# Exploring side-chain substitutions in a minibinder for a tail fiber protein

The target is a tail fiber protein.

Target sequence: MAAGLQCFDAQGRLTLDVTDRMGRVVGSVLTGNNAGDITDSGMSYGDPWFMVVLQPGQSEGYFYQGGAVVTKWRPAVTINGNNISWTAGVPSLLIYGVY

Starting binder sequence: DEFIEVIISAELFEEMRRRHPRLASLDRIAAFLMQIVREARRALGSSRPIRLRLEPDPSMSRRAFRRLAALARRFQRRLARQ

The two are predicted to dock like this:
Amino acid sequence: MAAGLQCFDAQGRLTLDVTDRMGRVVGSVLTGNNAGDITDSGMSYGDPWFMVVLQPGQSEGYFYQGGAVVTKWRPAVTINGNNISWTAGVPSLLIYGVY
Amino acid sequence: DEFIEVIISAELFEEMRRRHPRLASLDRIAAFLMQIVREARRALGSSRPIRLRLEPDPSMSRRAFRRLAALARRFQRRLARQ
């Protein structure tokens, strides 16, 4: 039996159930300029999600540097079980969690 | 003055809608975004202003865009209450 807080409306329908898995933050990591990965056992407690927040002052797009076009994009992120990995990209905060 | 920018894509919005299909899900999605803000402030600096940026899908319907805008308003109300 699931434990939690439940609220019902005037028709007896469930309107709030705190046992519903709302997304919760497990952790975060600064990605820097390079590809990387981390392992966090907290990811085993639900269905994974992530969000990438660019570090302040960073931007995405096409830029001209040294006479060449340079592409800057947020890291691409892959979650496999408890391992969270990312590609080289714009320095970002990678926030991750489970539903 | 550099912002912490929270980006909501059409893909993320659709995933969150799928998890919370009822009308109240916009409030739950906004609450989820507040968890993101709290973590971002902890990691990047608590005094930085927050900006919400929406990245709609080019094929997004007018109705879907209105729902995304409604989410943005609910999120902004939660930010103002901090």

All structures and outcomes here are computed predictions, not laboratory measurements.

## 1. Arg53→Tyr

Arg53→Tyr, on the binder's second strand, is computed to be unfavorable. Arginine forms a salt bridge with target Glu60, whereas tyrosine finds no lasting partner. The bridge probably outweighs any repulsion from nearby target Arg74. The starting design remains the parent sequence, on which the next variant is built.

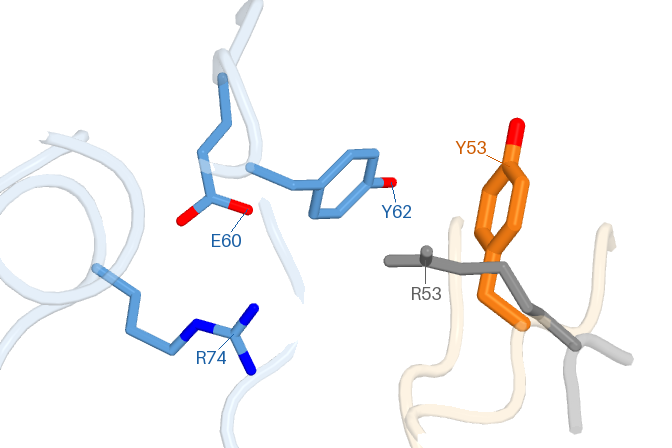
Arg53→Tyr, with the old side chain in gray, the new one in orange, and target Glu60, Tyr62 and Arg74 in blue. Here and below, any dashes link polar atoms that lie close in one sampled model; only those that persist from model to model count as bonds in the text.

## 2. Arg48→Thr/Arg53→His

The variant Arg48→Thr/Arg53→His ranks worse. In a binder loop, the short threonine only grazes target Pro56, where arginine rested, and histidine gives up the salt bridge to target Glu60. Either loss could matter, though the result again suggests a preference for arginine at position 53.

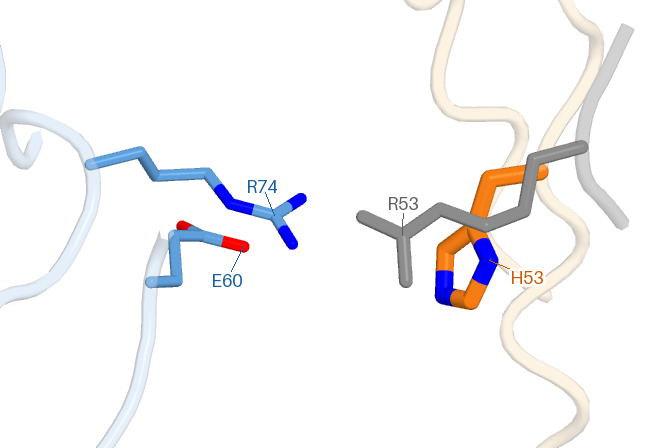
Arg53→His beside target Glu60 and Arg74.

## 3. Ile4→Val/Arg42→Ser

With Ile4→Val/Arg42→Ser, the modelled interface deteriorates. Valine, on the binder's first strand, sits more fully against target Pro56 than isoleucine does, but binder Leu44 leaves that proline. On the second helix, serine drops arginine's faint contact with target Ser28. The two effects cannot be separated.

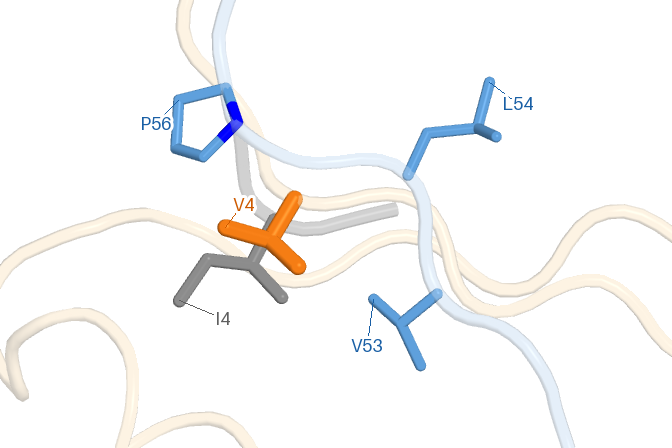
Ile4→Val with target Val53, Leu54 and Pro56.

## 4. Ala40→Leu

Ala40→Leu is predicted to weaken binding greatly. This alanine on the second helix lies just within reach of target Leu93 and Ile95. The variant cannot be placed reliably on the target, so its contacts are unknown, but leucine may be too bulky for the gap.

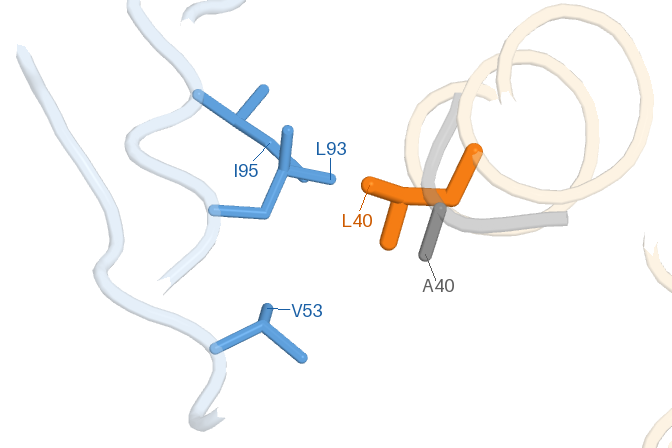
Ala40→Leu overlaid on the parent pose, with target Val53, Leu93 and Ile95.

## 5. Ile36→Met/Arg42→Tyr

Ile36→Met/Arg42→Tyr, both on the second helix, ranks far worse and yields no trustworthy binding arrangement. In the parent sequence, Ile36 nestles against target Trp49, Met51 and Ile95, while Arg42 is peripheral. A long, flexible methionine may suit that hydrophobic patch less than a branched residue, but the tyrosine could also be responsible.

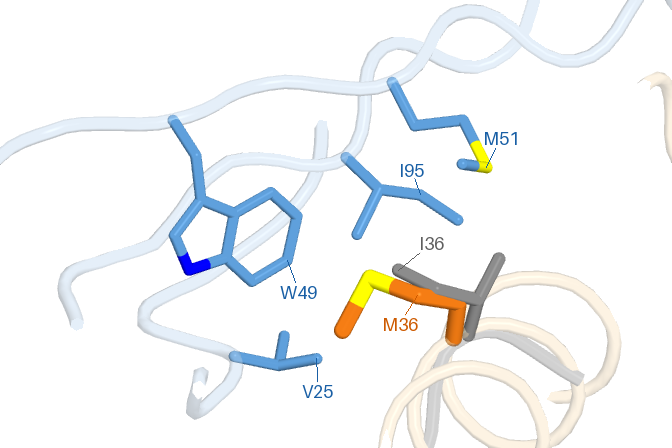
Ile36→Met overlaid on the parent pose, with target Val25, Trp49, Met51 and Ile95.

## 6. Arg48→Tyr

With Arg48→Tyr, the modelled interface improves. Both residues lie against target Pro56, but a flat aromatic ring probably matches the proline ring better than a flexible, charged chain. Elsewhere, binder Met16 gains contact with target Tyr99. This variant becomes the parent sequence.

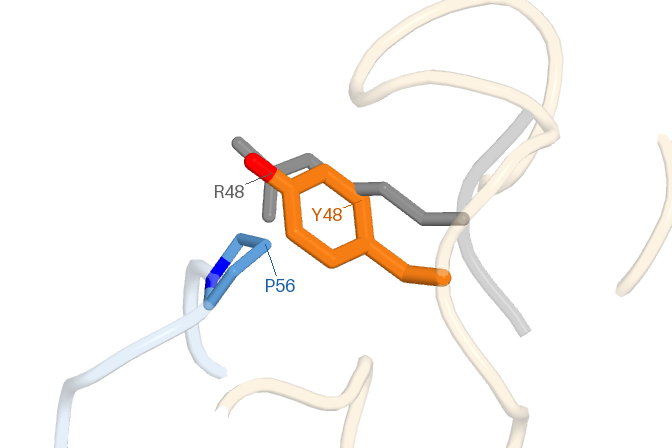
Arg48→Tyr next to target Pro56.

## 7. Glu55→Gln

Glu55→Gln, on the binder's second strand, is predicted to weaken binding. Glutamine is similar in size but neutral, and the salt bridge to target Arg74 disappears. The binder shifts, and its Arg53 also parts from target Glu60, suggesting that these charge pairs help position it together.

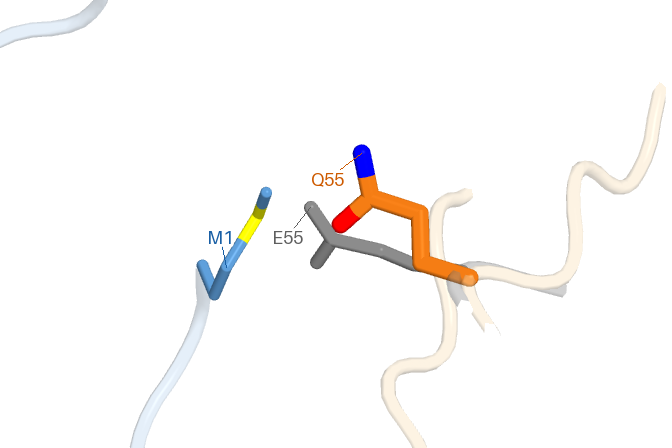
Glu55→Gln with target Met1, the parent binder overlaid on the new pose.

## 8. Glu5→Trp/Ile36→Glu

Glu5→Trp/Ile36→Glu is computed to be highly unfavorable, and the binder's placement becomes uncertain. In the parent sequence, Glu5 touches target Leu54 and shares a backbone hydrogen bond with it. Putting a charge into the hydrophobic patch around binder position 36 is a plausible cause, although the bulky tryptophan may contribute.

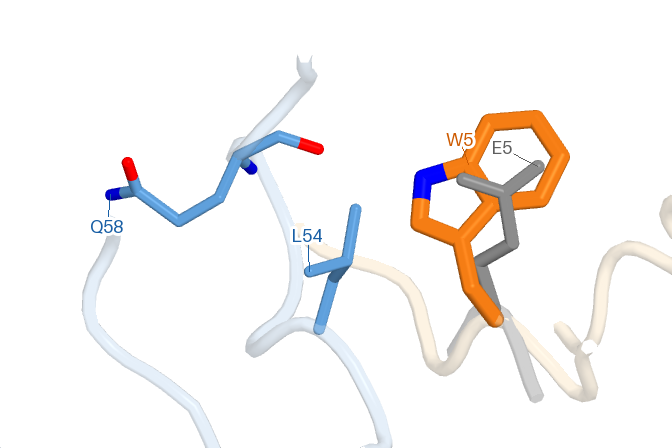
Glu5→Trp overlaid on the parent pose, with target Leu54 and Gln58.

## 9. Ile8→Ser/Glu15→Val

Ile8→Ser/Glu15→Val ranks worse than the parent sequence. Serine, on the first strand, meets target Met51, which isoleucine hardly reaches. Valine, on the first helix, retains glutamate's contact with target Tyr99. Binder Ile4 replaces Glu2 against target Pro56. These contacts do not clearly explain the decline.

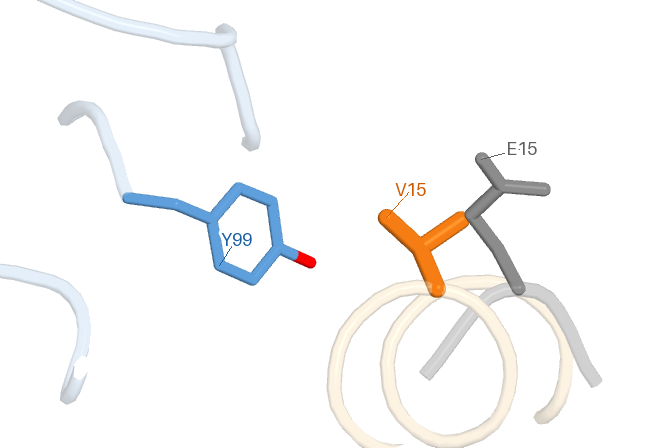
Glu15→Val beside target Tyr99.

## 10. Met16→Val/Arg74→Phe

The binder substitutions Met16→Val/Arg74→Phe are computed to be unfavorable. Methionine reaches from the first helix to target Met22 and Tyr99, while valine merely brushes Tyr99. Lost reach is a likely reason. Binder position 74, on the third helix, has no stable target contact either way, but could act indirectly.

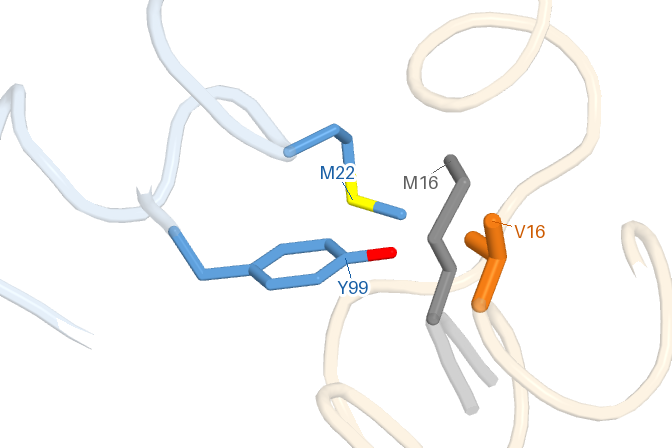
Met16→Val with target Met22 and Tyr99.

## 11. Ala43→Val/Gln76→Glu

Ala43→Val/Gln76→Glu is predicted to strengthen binding. On the second helix, valine keeps alanine's contact with target Leu93 and adds target Leu30. Position 76, on the third helix, stays off the interface. Fuller hydrophobic packing is the likelier explanation, though neither substitution is tested alone. Both join Tyr48 in the parent sequence.

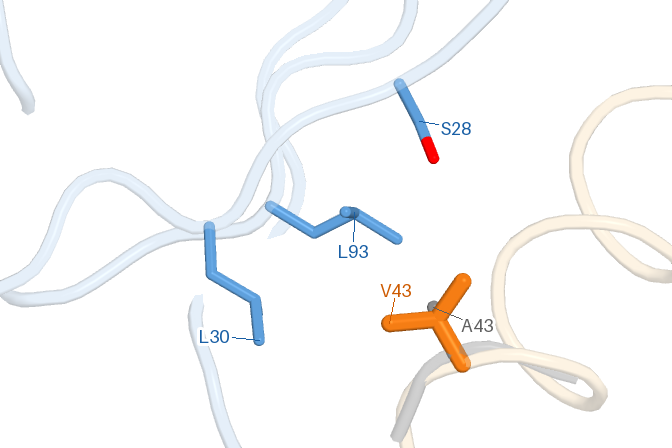
Ala43→Val with target Ser28, Leu30 and Leu93.

## 12. Glu2→Leu/Phe32→Leu

With Glu2→Leu/Phe32→Leu, the modelled interface deteriorates sharply. Position 2 loses target Gly57, and position 32, on the second helix, loses target Met51 while keeping Gly23 and Trp49. The binder moves, breaking the backbone hydrogen bond between its Glu5 and target Leu54. The aromatic ring may help seat the helix, but either substitution could be to blame.

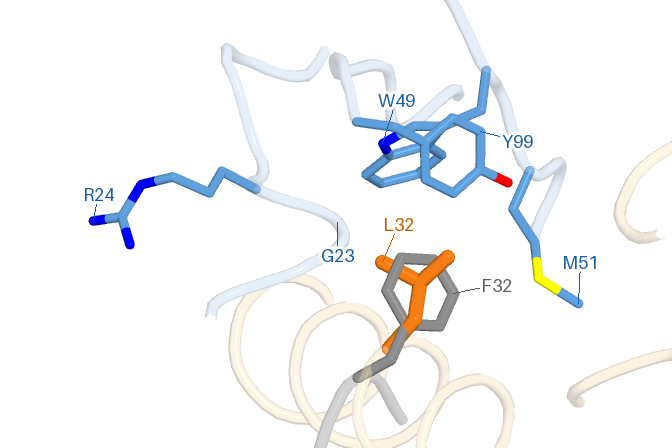
Phe32→Leu with target Gly23, Arg24, Trp49, Met51 and Tyr99.

## 13. Val6→Pro/His20→Trp

Val6→Pro/His20→Trp ranks about level with the parent sequence and is not kept. Proline, also small and nonpolar, preserves valine's contacts with target Met51 and Val53. The loop histidine only skims target Met22 and Tyr99, so tryptophan's lack of a partner presumably costs little.

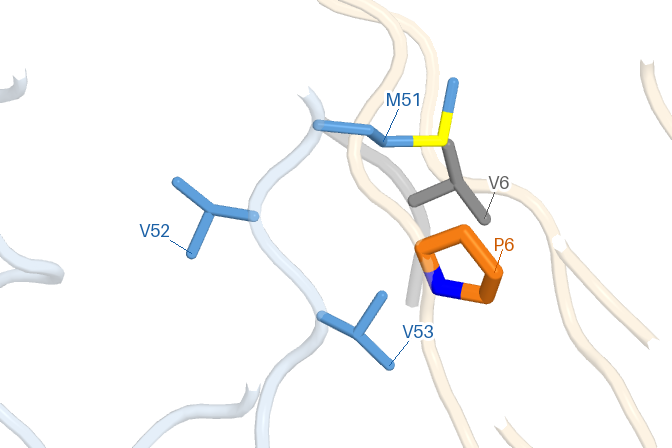
Val6→Pro with target Met51, Val52 and Val53.

## 14. Arg19→Lys

Arg19→Lys, on the first helix, leaves predicted binding essentially unchanged. Arginine contacts target Tyr99 and forms a salt bridge with target Asp47, which lysine scarcely reaches. Binder His20 now hydrogen-bonds to Asp47 and meets Tyr99, perhaps compensating. The parent sequence retains arginine.

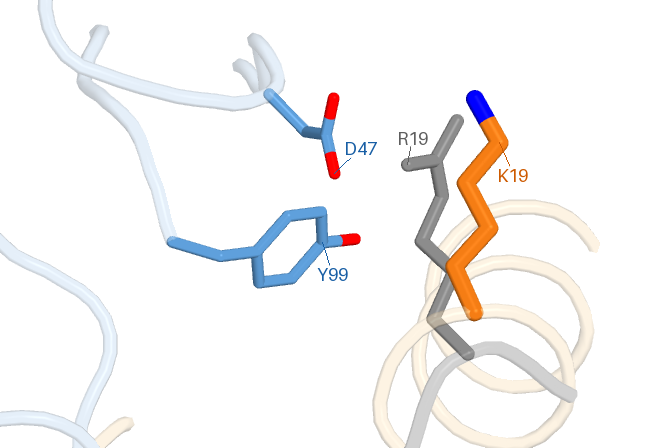
Arg19→Lys beside target Asp47 and Tyr99.

## 15. Tyr48→Arg

Tyr48→Arg, which restores the starting residue, ranks far worse. Arginine makes only glancing contact with target Pro56 and Gly57, and binder Glu2 comes away from both. This supports the idea that the tyrosine ring steadies the binder against this target loop.

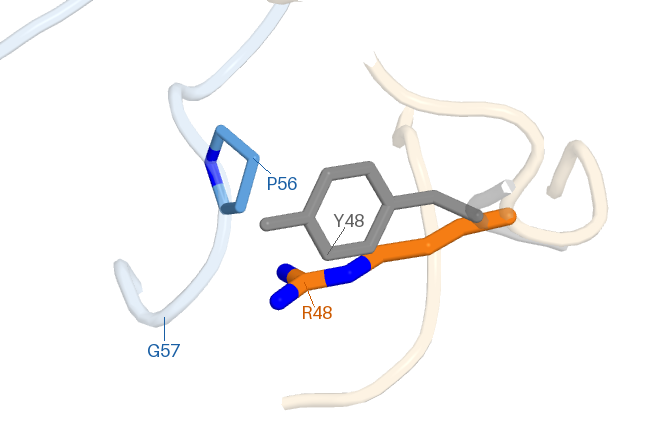
Tyr48→Arg with target Pro56 and Gly57.

## 16. Glu2→Phe

Glu2→Phe, near the binder's amino terminus, is computed to be strongly unfavorable. Phenylalanine touches target Pro56 and Gly57 just as glutamate does, so local contacts offer no explanation. Farther away, binder Val6 loses its packing with target Met51, and binder Arg19 with target Asp47.

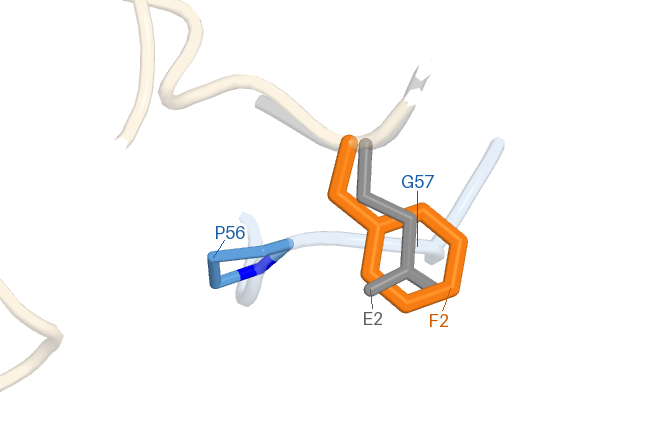
Glu2→Phe with target Pro56 and Gly57.

## 17. Ile36→Val

Ile36→Val is computed to be roughly neutral and is not carried forward. Valine still meets target Trp49 and Met51 but no longer Ile95, while binder Leu12 gains contact with Met51. The site appears to tolerate a smaller residue that remains branched and hydrophobic.

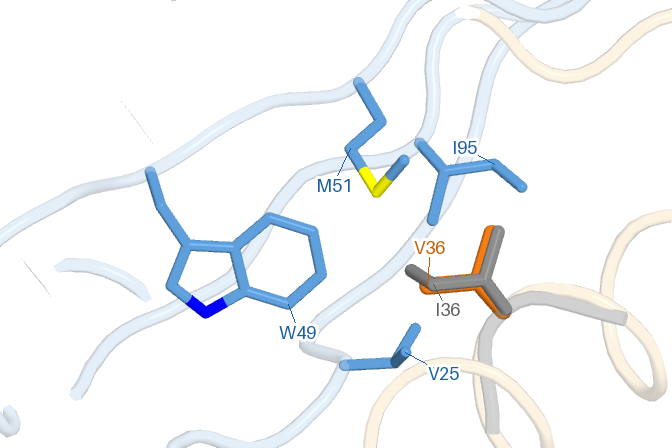
Ile36→Val with target Val25, Trp49, Met51 and Ile95.

## 18. Glu5→Lys/Glu39→Leu

Glu5→Lys/Glu39→Leu is predicted to weaken binding severely. Lysine preserves the backbone hydrogen bond to target Leu54. Leucine, on the second helix, stays against target Ile95 but cannot replace glutamate's hydrogen bond to target Ser28. Binder Gln35 also loses its bond to the backbone of target Gly23. These polar losses may explain the result, as may the charge reversal at position 5.

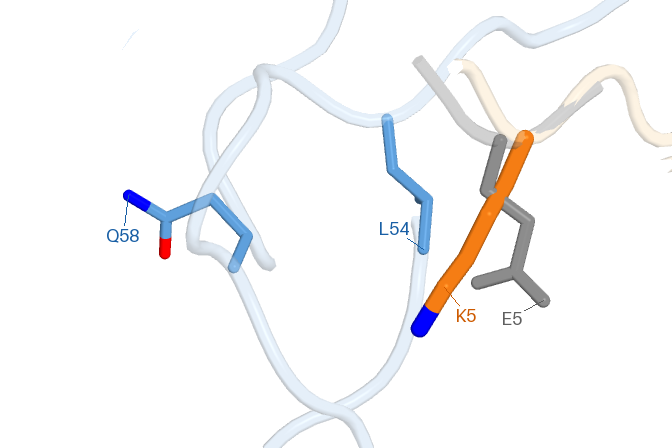
Glu5→Lys with target Leu54 and Gln58.

## The resulting design

The best design carries Ala43→Val/Arg48→Tyr/Gln76→Glu. It ranks far better than the start, and its interface is predicted with confidence.

Final sequence: DEFIEVIISAELFEEMRRRHPRLASLDRIAAFLMQIVREARRVLGSSYPIRLRLEPDPSMSRRAFRRLAALARRFERRLARQ

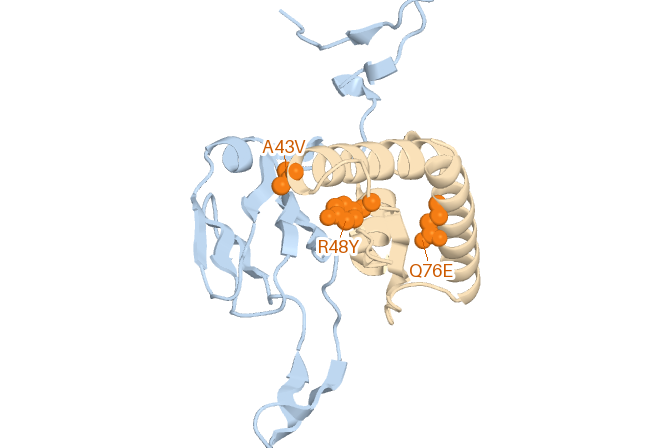
The final complex, with the target in pale blue, the binder in pale orange and the substituted side chains as orange spheres.

## What this target wants from a binder

The predictions favor a hydrophobic center, with binder Phe32 and a branched residue at 36 against target Trp49 and Met51. Valine at 43 appears to suit target Leu30 and Leu93. The clearest single gain is tyrosine at 48, facing target Pro56.

Around this center, the binder's first strand pairs with the backbone of target Val52 and Leu54, and its long Met16 reaches target Met22 and Tyr99. The favored designs keep binder Arg53 and Glu55 opposite target Glu60 and Arg74, and binder Glu39 hydrogen-bonded to target Ser28.

The predictions argue against bulk at binder position 40, uncharged residues at 53 or 55, and hydrophobic replacements for Glu2. A charge at 36 also looks best avoided, though that evidence comes from a paired substitution.